# Recognition of a thioredoxin-like protein by an antibody Fv

The surface covered by the binder centred on one helix of a thioredoxin-like protein from Serpentinicella. This helix presented acidic, basic and amide side chains around a small hydrophobic patch, with neighbouring loops forming much of the rim. All structures and effects described here came from a structure prediction model, and binding was never measured.

Target sequence: MNIKIFEVVCCKGGKLENILIRALEELQIKVDFEVINDIQSILNEGILSPPTLKINNKIYISGRLPSVEQVKEAILKAKEEI

Starting antibody variable fragment (Fv): VH: EVQLQQSGPELVQPGASVKISCKTSGYNFKYSIIHWVKQSHGKSLEWIGGIAARNGDASYKQSFKDKATLTVDKSSSTAYMELNSLTSEDSAVYYCATVSSSYWGQGTLVTVSA VL: DILLTQSPAILSVSPGERVSFSCRASQSVDNYLHWFQQRINGSPRLLIEYATDSLSGIPSRFSGSGSGTDFTLTINSVESEDIADYYCQQEDEYPYTFGSGTKLEIK

Structure prediction before any mutation:
């Protein structure tokens, strides 16, 4: 499972990263993820609407911060498609 | 099972430094963010800062920027906080916690004797 | 810095009573507010994350409500093991901040 999060970080910190960590802990899943917060890198990956959650090259969440439950559902859906 | 085990209590002289360890087990430390919290006598809680274990990037509350230094050692899954130039105002219990705040260390009592 | 004001400082109740803890933020924190319990000589324990979401293993008598600036933690039937200090904490912006706490006493 390949998880990438894309977010622009400023004075409010990395909210999507925090939400993802909480979701992974609640699911008790030990999986690596990448954090892409450089604007040029975000654009180079074709991401137009951060914050974005991408799992196995499929976008599950885009343009809004999710709840922990929404991230958990996305992870479980991606796990089932394997 | 996740555990955060902190180093033991410290009794130190004013002007000294202490380095508190926070060893994690059963946790994916490489991708964690470890926060540090001060609890002074009278039971107020104060966020000191946090450090991302993946790259060592730290953020600090402004009042702690010259007081505390956060580091990580990925090979031992351990986060550290060093407090410098200690005064009696630094006497407190210090906690480490995961970003989710679901897992907390047991606390480290620092006592700065006059 | 976002100030979190908890009131009252002390709640004294009988077993089985319903109690509510108030936390008010100096500016909107949306739902980025968490509630903690700390028993005497213990570490803080996360009860409620993101204003309303209970953690696994937390007794169902605990619930959280609110958003924006006004938040409530409720215990619908207090038990003797609930004697503790209760704190709110915001995660909306750095520096993260805690409320001053509310002490729950059982008569």
């Amino acid at each position: 499972m390949n998880i990438k999060i894309f977010e622009v970080v400023c004075c409010k910190g990395g909210k999507l990263e925090n939400i993802l960590i909480r979701a992974l802990e609640e699911l008790q899943i030990k999986v690596d993820f990448e954090v892409i917060n450089d604007i040029q890198s975000i654009l180079n990956e074709g991401i137009l609407s951060p914050p974005t959650l991408k799992i196995n090259n499929k976008i599950y969440i885009s343009g809004r911060l999710p709840s922990v439950e929404q991230v958990k559902e996305a992870i479980l859906k991606a796990k089932e498609e394997i | 099972e996740v555990q955060l085990q902190q180093s033991g209590p410290e009794l130190v002289q004013p002007g000294a430094s202490v380095k508190i360890s926070c060893k994690t087990s059963g946790y994916n430390f490489k991708y964690s963010i470890i926060h540090w919290v001060k609890q002074s006598h009278g039971k107020s809680l104060e966020w000191i800062g946090g450090i991302a274990a993946r790259n060592g990037d730290a953020s600090y509350k402004q009042s702690f920027k010259d007081k505390a230094t956060l580091t990580v050692d990925k090979s031992s899954s351990t986060a550290y906080m060093e407090l410098n130039s200690l005064t009696s105002e630094d006497s407190a219990v210090y906690y480490c916690a995961t970003v989710s705040s679901s897992y907390w260390g047991q606390g480290t009592l620092v006592t700065v004797s006059a | 810095d976002i100030l979190l004001t908890q009131s009252p400082a002390i709640l004294s109740v009988s077993p089985g009573e319903r109690v509510s803890f108030s936390c008010r933020a100096s500016q909107s924190v949306d739902n980025y507010l968490h509630w903690f319990q700390q028993r005497i000589n213990g570490s803080p324990r996360l009860l409620i994350e993101y204003a309303t979401d209970s953690l696994s293993g937390i007794p169902s008598r605990f619930s959280g409500s609110g958003s924006g600036t006004d938040f409530t933690l409720t215990i619908n039937s207090v038990e003797s093991e609930d004697i503790a200090d209760y704190y709110c904490q915001q995660e909306d912006e750095y520096p993260y901040t805690f409320g001053s706490g509310t002490k729950l006493e059982i008569k």

Numbering runs sequentially along each chain. Binder residues are marked heavy or light, and unmarked residues belong to the target.

## 1. Heavy 99

Changing heavy valine 99 to tyrosine made predicted affinity much lower than in the starting design. The valine had rested against target Asn18 and Ile21, with its backbone hydrogen-bonded to Arg22. The variant could not be placed reliably, perhaps because this central site had no room for an aromatic ring.

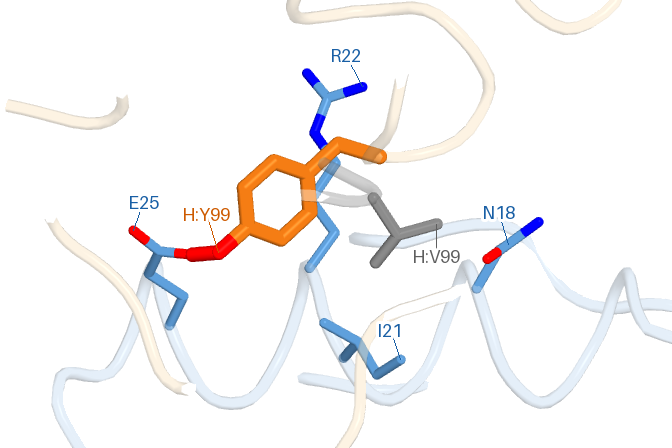
Heavy valine 99 (gray) to tyrosine (orange), with target Asn18, Ile21, Arg22 and Glu25 (blue). Dashes in these pictures mark polar contacts in a single prediction; the description keeps to bonds found in a majority of the models.

## 2. Light 93

The calculation strongly disfavored light glutamate 93 to tyrosine. The glutamate had lain against target Lys12. No dependable pose emerged to show whether the lost charge or the added bulk mattered more.

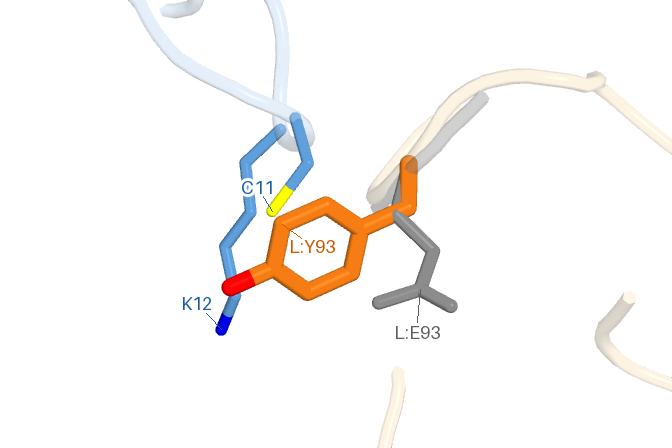
Light glutamate 93 to tyrosine, overlaid on the earlier pose beside target Cys11 and Lys12.

## 3. Heavy 100 and light 49

Heavy serine 100 to aspartate, with light glutamate 49 to aspartate, was predicted to be very harmful. The serine had hydrogen-bonded to target Glu25, and the glutamate had formed a salt bridge with Arg22. The new geometry was uncertain, but repulsion from Glu25 or a shortened reach toward Arg22 could have been responsible.

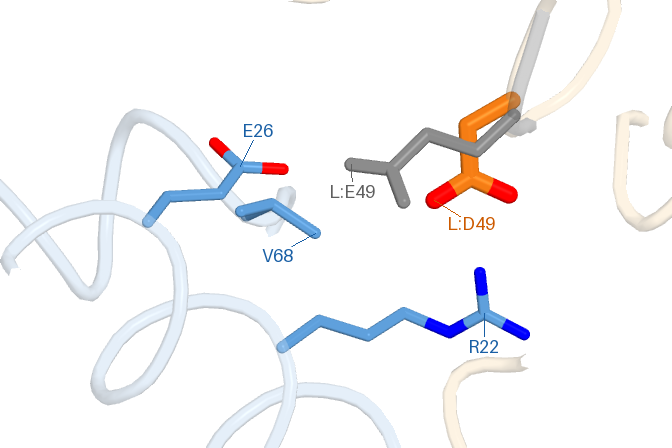
Light glutamate 49 to aspartate, overlaid on the earlier pose with target Arg22, Glu26 and Val68.

## 4. Heavy 31

With heavy tyrosine 31 to glutamine, predicted affinity was higher. The tyrosine had touched target Asp32 and Phe33, whereas glutamine touched only Phe33, so the contacts did not explain the gain. This variant became the best design so far.

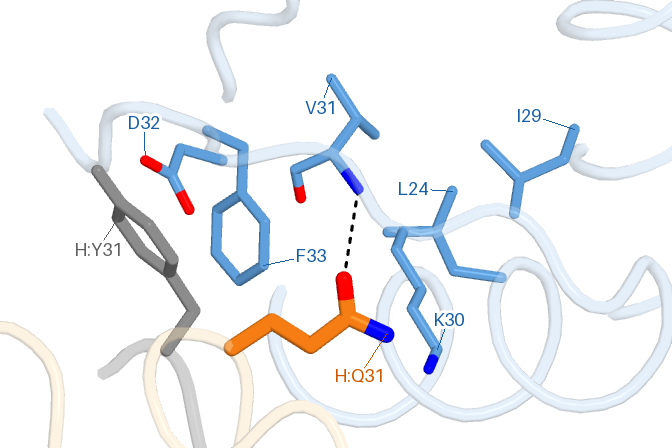
Heavy tyrosine 31 to glutamine, with target residues including Lys30, Asp32 and Phe33.

## 5. Light 91 and 92

Combining light glutamate 91 to tyrosine with light aspartate 92 to glutamate lowered predicted affinity sharply. Light Glu91 had engaged target Asn18 and Arg22, while light Asp92 had paired with Lys15. The variant found no convincing orientation, plausibly because one salt bridge lost its acid and the other had to accommodate a longer one.

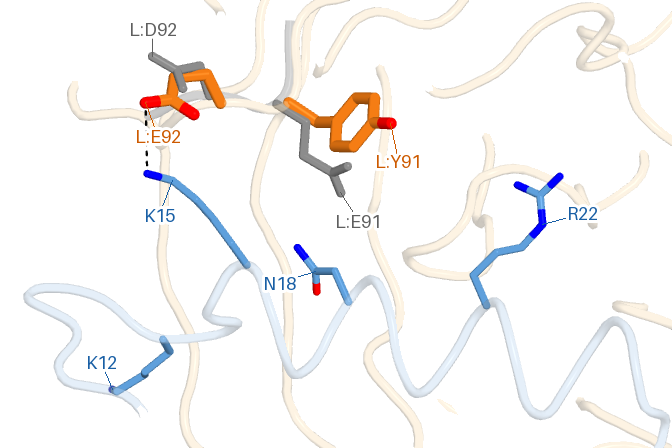
Light glutamate 91 to tyrosine and light aspartate 92 to glutamate, with target Lys12, Lys15, Asn18 and Arg22.

## 6. Heavy 33 and light 32

Heavy isoleucine 33 to valine, together with light tyrosine 32 to glycine, was disfavored by the calculation. The isoleucine had covered target Glu17 and Ile21, and the tyrosine had lain against Lys15. Both substitutions removed packing surface, a likely cost, although the resulting pose was unreliable.

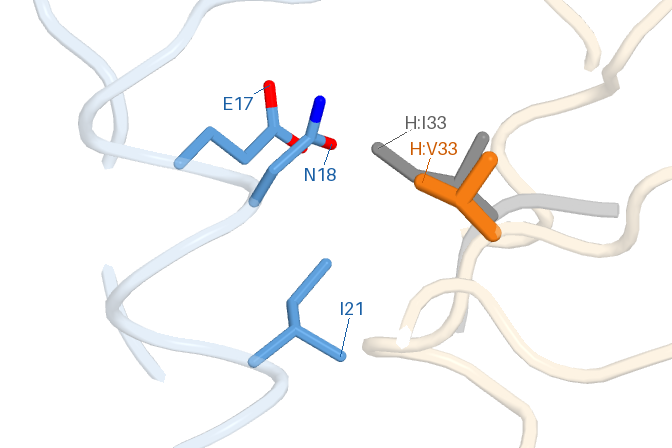
Heavy isoleucine 33 to valine, with target Glu17, Asn18 and Ile21.

## 7. Light 32

Light tyrosine 32 to glutamine gave much lower predicted affinity. The new contacts could not be assigned with confidence. An aromatic ring offers a broad face to a lysine's hydrocarbon stem, and a flexible amide probably could not replace it against target Lys15.

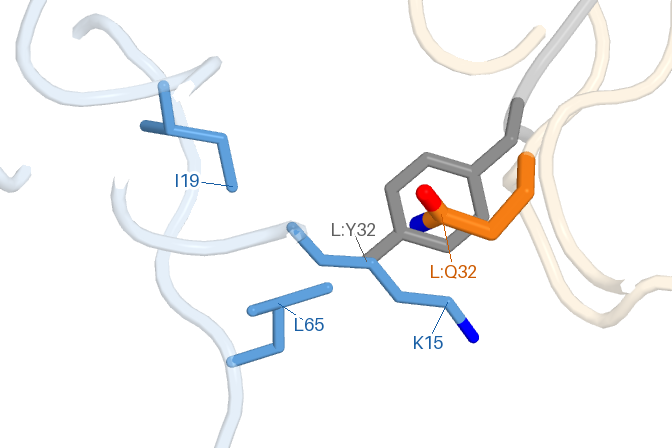
Light tyrosine 32 to glutamine, with target Lys15, Ile19 and Leu65.

## 8. Heavy 52

Heavy alanine 52 to lysine was predicted to be helpful. Alanine had made no lasting contact, whereas lysine formed a salt bridge with target Glu17, already the partner of heavy Arg54. The acid apparently had room for a second cation. The lysine joined heavy Gln31 in the best design so far.

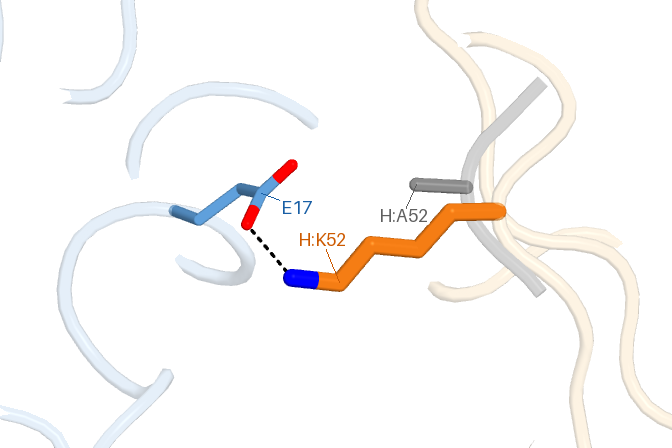
Heavy alanine 52 to lysine, with target Glu17.

## 9. Heavy 100 and 102

Heavy serine 100 to asparagine and heavy serine 102 to asparagine together raised predicted affinity, and both were carried forward. Heavy Asn100 still touched target Arg22 but gave up the serine's hydrogen bonds. Heavy Asn102 leaned on Arg22 and hydrogen-bonded to Glu25, which its predecessor had only grazed.

Hydrogen bonds to Arg22 from heavy Val99, light His34 and light Tyr50 also disappeared. A better fit of the longer amides may have outweighed these losses, but neither substitution was tested alone.

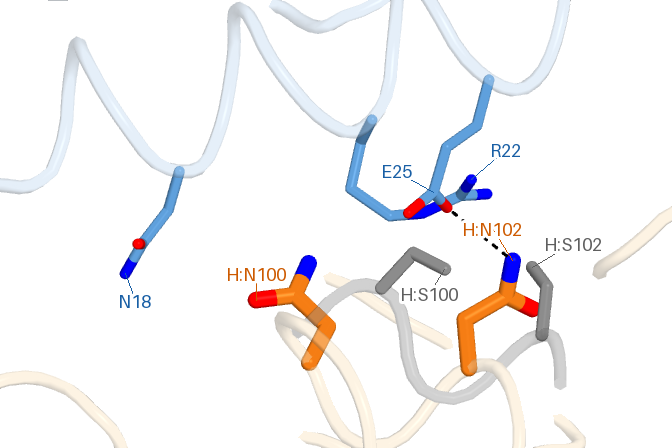
Heavy serines 100 and 102 to asparagine, with target Asn18, Arg22 and Glu25.

## 10. Heavy 102 and light 32

For heavy asparagine 102 to glutamate with light tyrosine 32 to phenylalanine, predicted affinity was lower than in the best design so far. Glutamate gained a salt bridge to target Arg22 but put a negative charge beside Glu25, formerly a hydrogen-bond partner. Phenylalanine kept the Lys15 contact and added Leu65, while light Glu91 lost its bond to Asn18. Either substitution could have carried the cost.

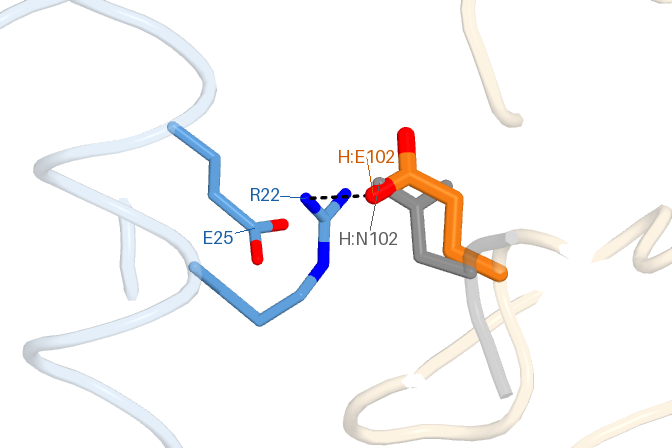
Heavy asparagine 102 to glutamate, with target Arg22 and Glu25.

## 11. Light 32 and 94

Light tyrosine 32 to phenylalanine, now with light tyrosine 94 to aspartate, was predicted to be harmful. Phenylalanine again touched target Lys15 and Leu65. Aspartate exchanged glancing contacts with Cys11 and Gly13 for a salt bridge to Lys12, while heavy Asn102 lost its hydrogen bond to Glu25. Any benefit from the new ion pair was apparently outweighed.

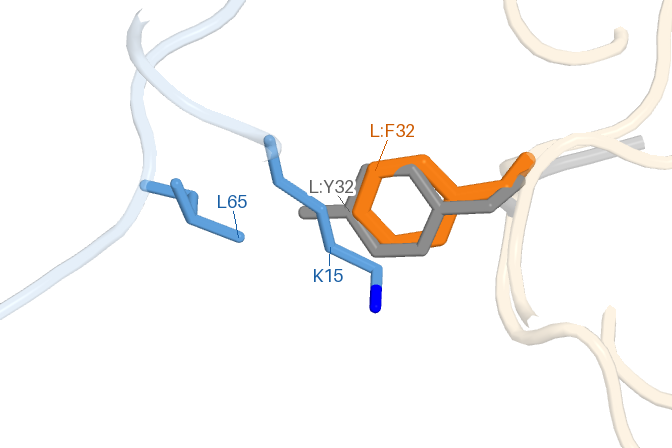
Light tyrosine 32 to phenylalanine, with target Lys15 and Leu65.

## 12. Light 93

Light glutamate 93 to serine was predicted to be harmless but was not retained. In this background, neither residue held a steady contact with the target. The charge thus seemed dispensable, suggesting that tyrosine's bulk had been the difficulty in variant 2.

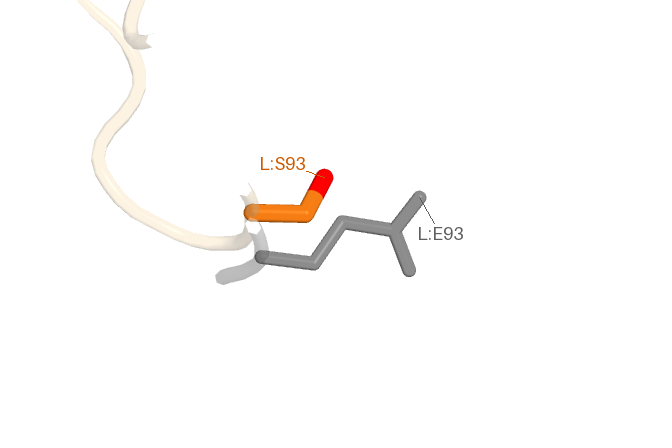
Light glutamate 93 to serine, with no target residue near enough to draw.

## 13. Light 32

On its own, light tyrosine 32 to phenylalanine lowered predicted affinity. The ring kept target Lys15 and gained Leu65. Heavy Val99, light His34 and light Tyr50 regained their hydrogen bonds to Arg22, but heavy Asn102 let go of Arg22 and Glu25.

The tyrosine hydroxyl had no identified target partner, yet may have influenced how the Fv was seated. Its removal could also have accounted for variants 10 and 11.

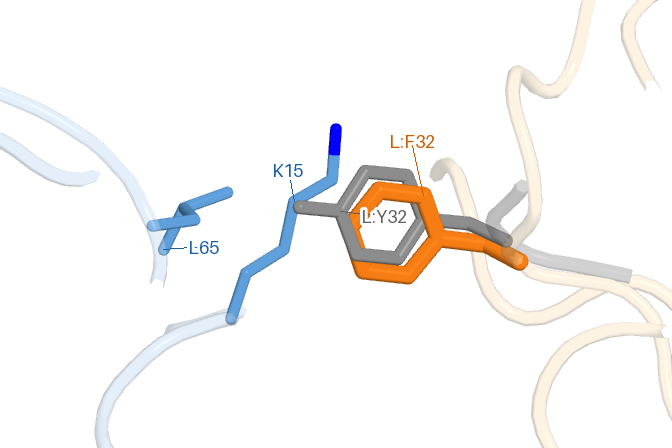
Light tyrosine 32 to phenylalanine, beside target Lys15 and Leu65.

## 14. Heavy 31 and 99

Reverting heavy glutamine 31 to tyrosine while changing heavy valine 99 to proline was strongly disfavored by the calculation. Glutamine had by then touched both target Asp32 and Phe33; tyrosine did likewise and added a hydrogen bond to Asp32. Proline lost Asn18 and scarcely reached Ile21, and contacts from heavy Tyr27, heavy Arg54 and heavy Asn100 also lapsed. Proline may have distorted the loop, although the reversion also undid an earlier gain.

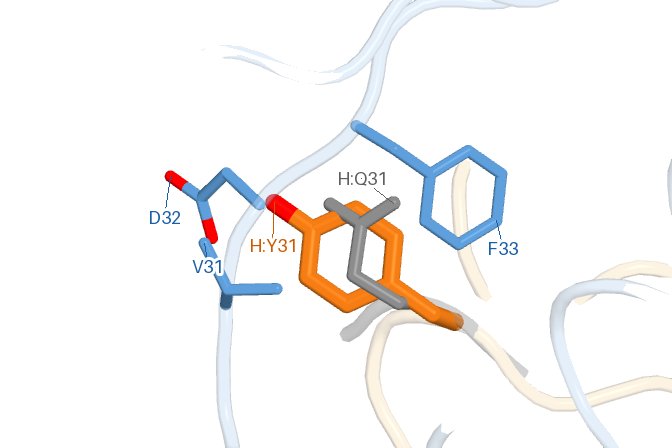
Heavy glutamine 31 to tyrosine, with target Val31, Asp32 and Phe33.

## 15. Heavy 57

Heavy aspartate 57 to leucine left predicted affinity essentially unchanged and was not kept. Neither side chain engaged the target consistently, which probably explained the tolerance. Heavy Arg54 lost its contact with Val35 at no evident cost.

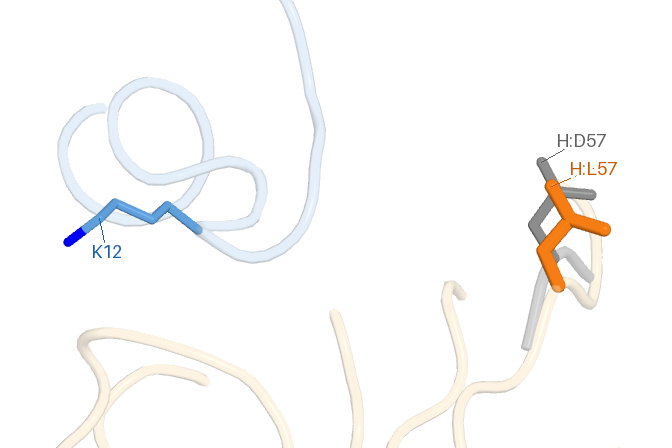
Heavy aspartate 57 to leucine, with target Lys12.

## 16. Light 94 and 96

When light tyrosine 94 to valine accompanied light tyrosine 96 to asparagine, predicted affinity was lower. The first only traded marginal contacts with target Cys11 and Gly13 for one with Lys12. The second removed a hydrogen bond to Asn18, the likelier cause, although the two were not separated.

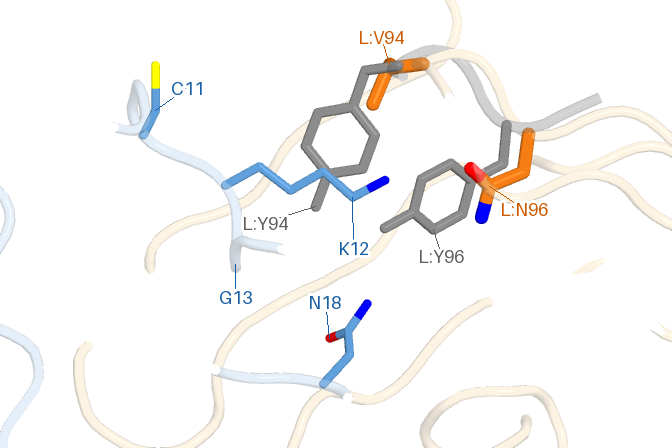
Light tyrosine 94 to valine and light tyrosine 96 to asparagine, with target Cys11, Lys12, Gly13 and Asn18.

## 17. Heavy 57 and 102

Heavy aspartate 57 to tyrosine, paired with heavy asparagine 102 to proline, was predicted to be very harmful. Heavy 57 still made no steady contact. Proline stayed against target Arg22 but lost the hydrogen bond to Glu25, as did heavy Tyr27. Because heavy 57 had tolerated leucine, proline was the more probable cause.

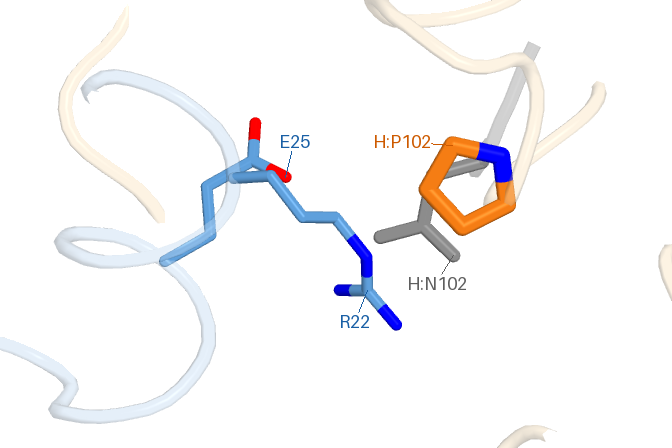
Heavy asparagine 102 to proline, with target Arg22 and Glu25.

## The final design and the target's preferences

Variant 9 was the best overall, carrying heavy Gln31, Lys52, Asn100 and Asn102 with an unchanged light chain. Its predicted affinity was much higher than that of the starting design, and its interface was modelled with moderate confidence.

Final sequence: VH: EVQLQQSGPELVQPGASVKISCKTSGYNFKQSIIHWVKQSHGKSLEWIGGIKARNGDASYKQSFKDKATLTVDKSSSTAYMELNSLTSEDSAVYYCATVNSNYWGQGTLVTVSA VL: DILLTQSPAILSVSPGERVSFSCRASQSVDNYLHWFQQRINGSPRLLIEYATDSLSGIPSRFSGSGSGTDFTLTINSVESEDIADYYCQQEDEYPYTFGSGTKLEIK

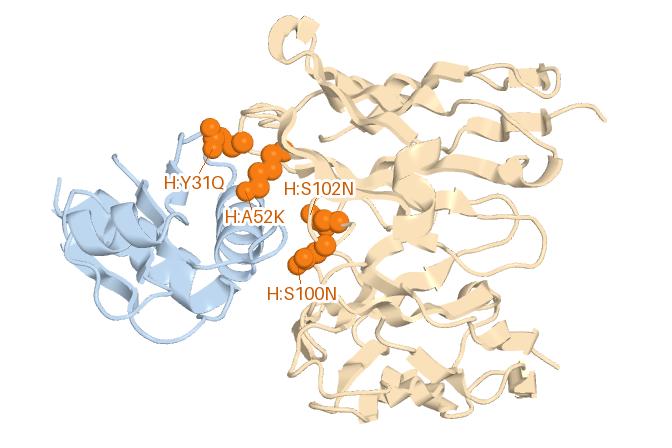
The final complex, with the target pale blue, the binder pale orange and the substituted side chains as orange spheres.

The predictions favored complementary charges along the target helix: heavy Lys52 and heavy Arg54 at Glu17, light Asp92 at Lys15, and light Glu49 at Arg22. Where Arg22 adjoined Glu25, they favored a pair of neutral amides at heavy 100 and 102, with heavy Tyr27 also bonding to Glu25. Aliphatic side chains at heavy 33 and 99 covered Ile21, while light Glu91 and light Tyr96 hydrogen-bonded to Asn18. Glutamine was preferred to tyrosine at heavy 31, beside Phe33, whereas tyrosine outperformed every replacement tried at light 32, against Lys15.

The calculation disfavored tyrosine at heavy 99 or light 93. On the less direct evidence of paired substitutions, it also argued against proline at heavy 99 or 102, acids facing Glu25, and removing the partners of Asn18. Extra contacts alone did not ensure higher predicted affinity.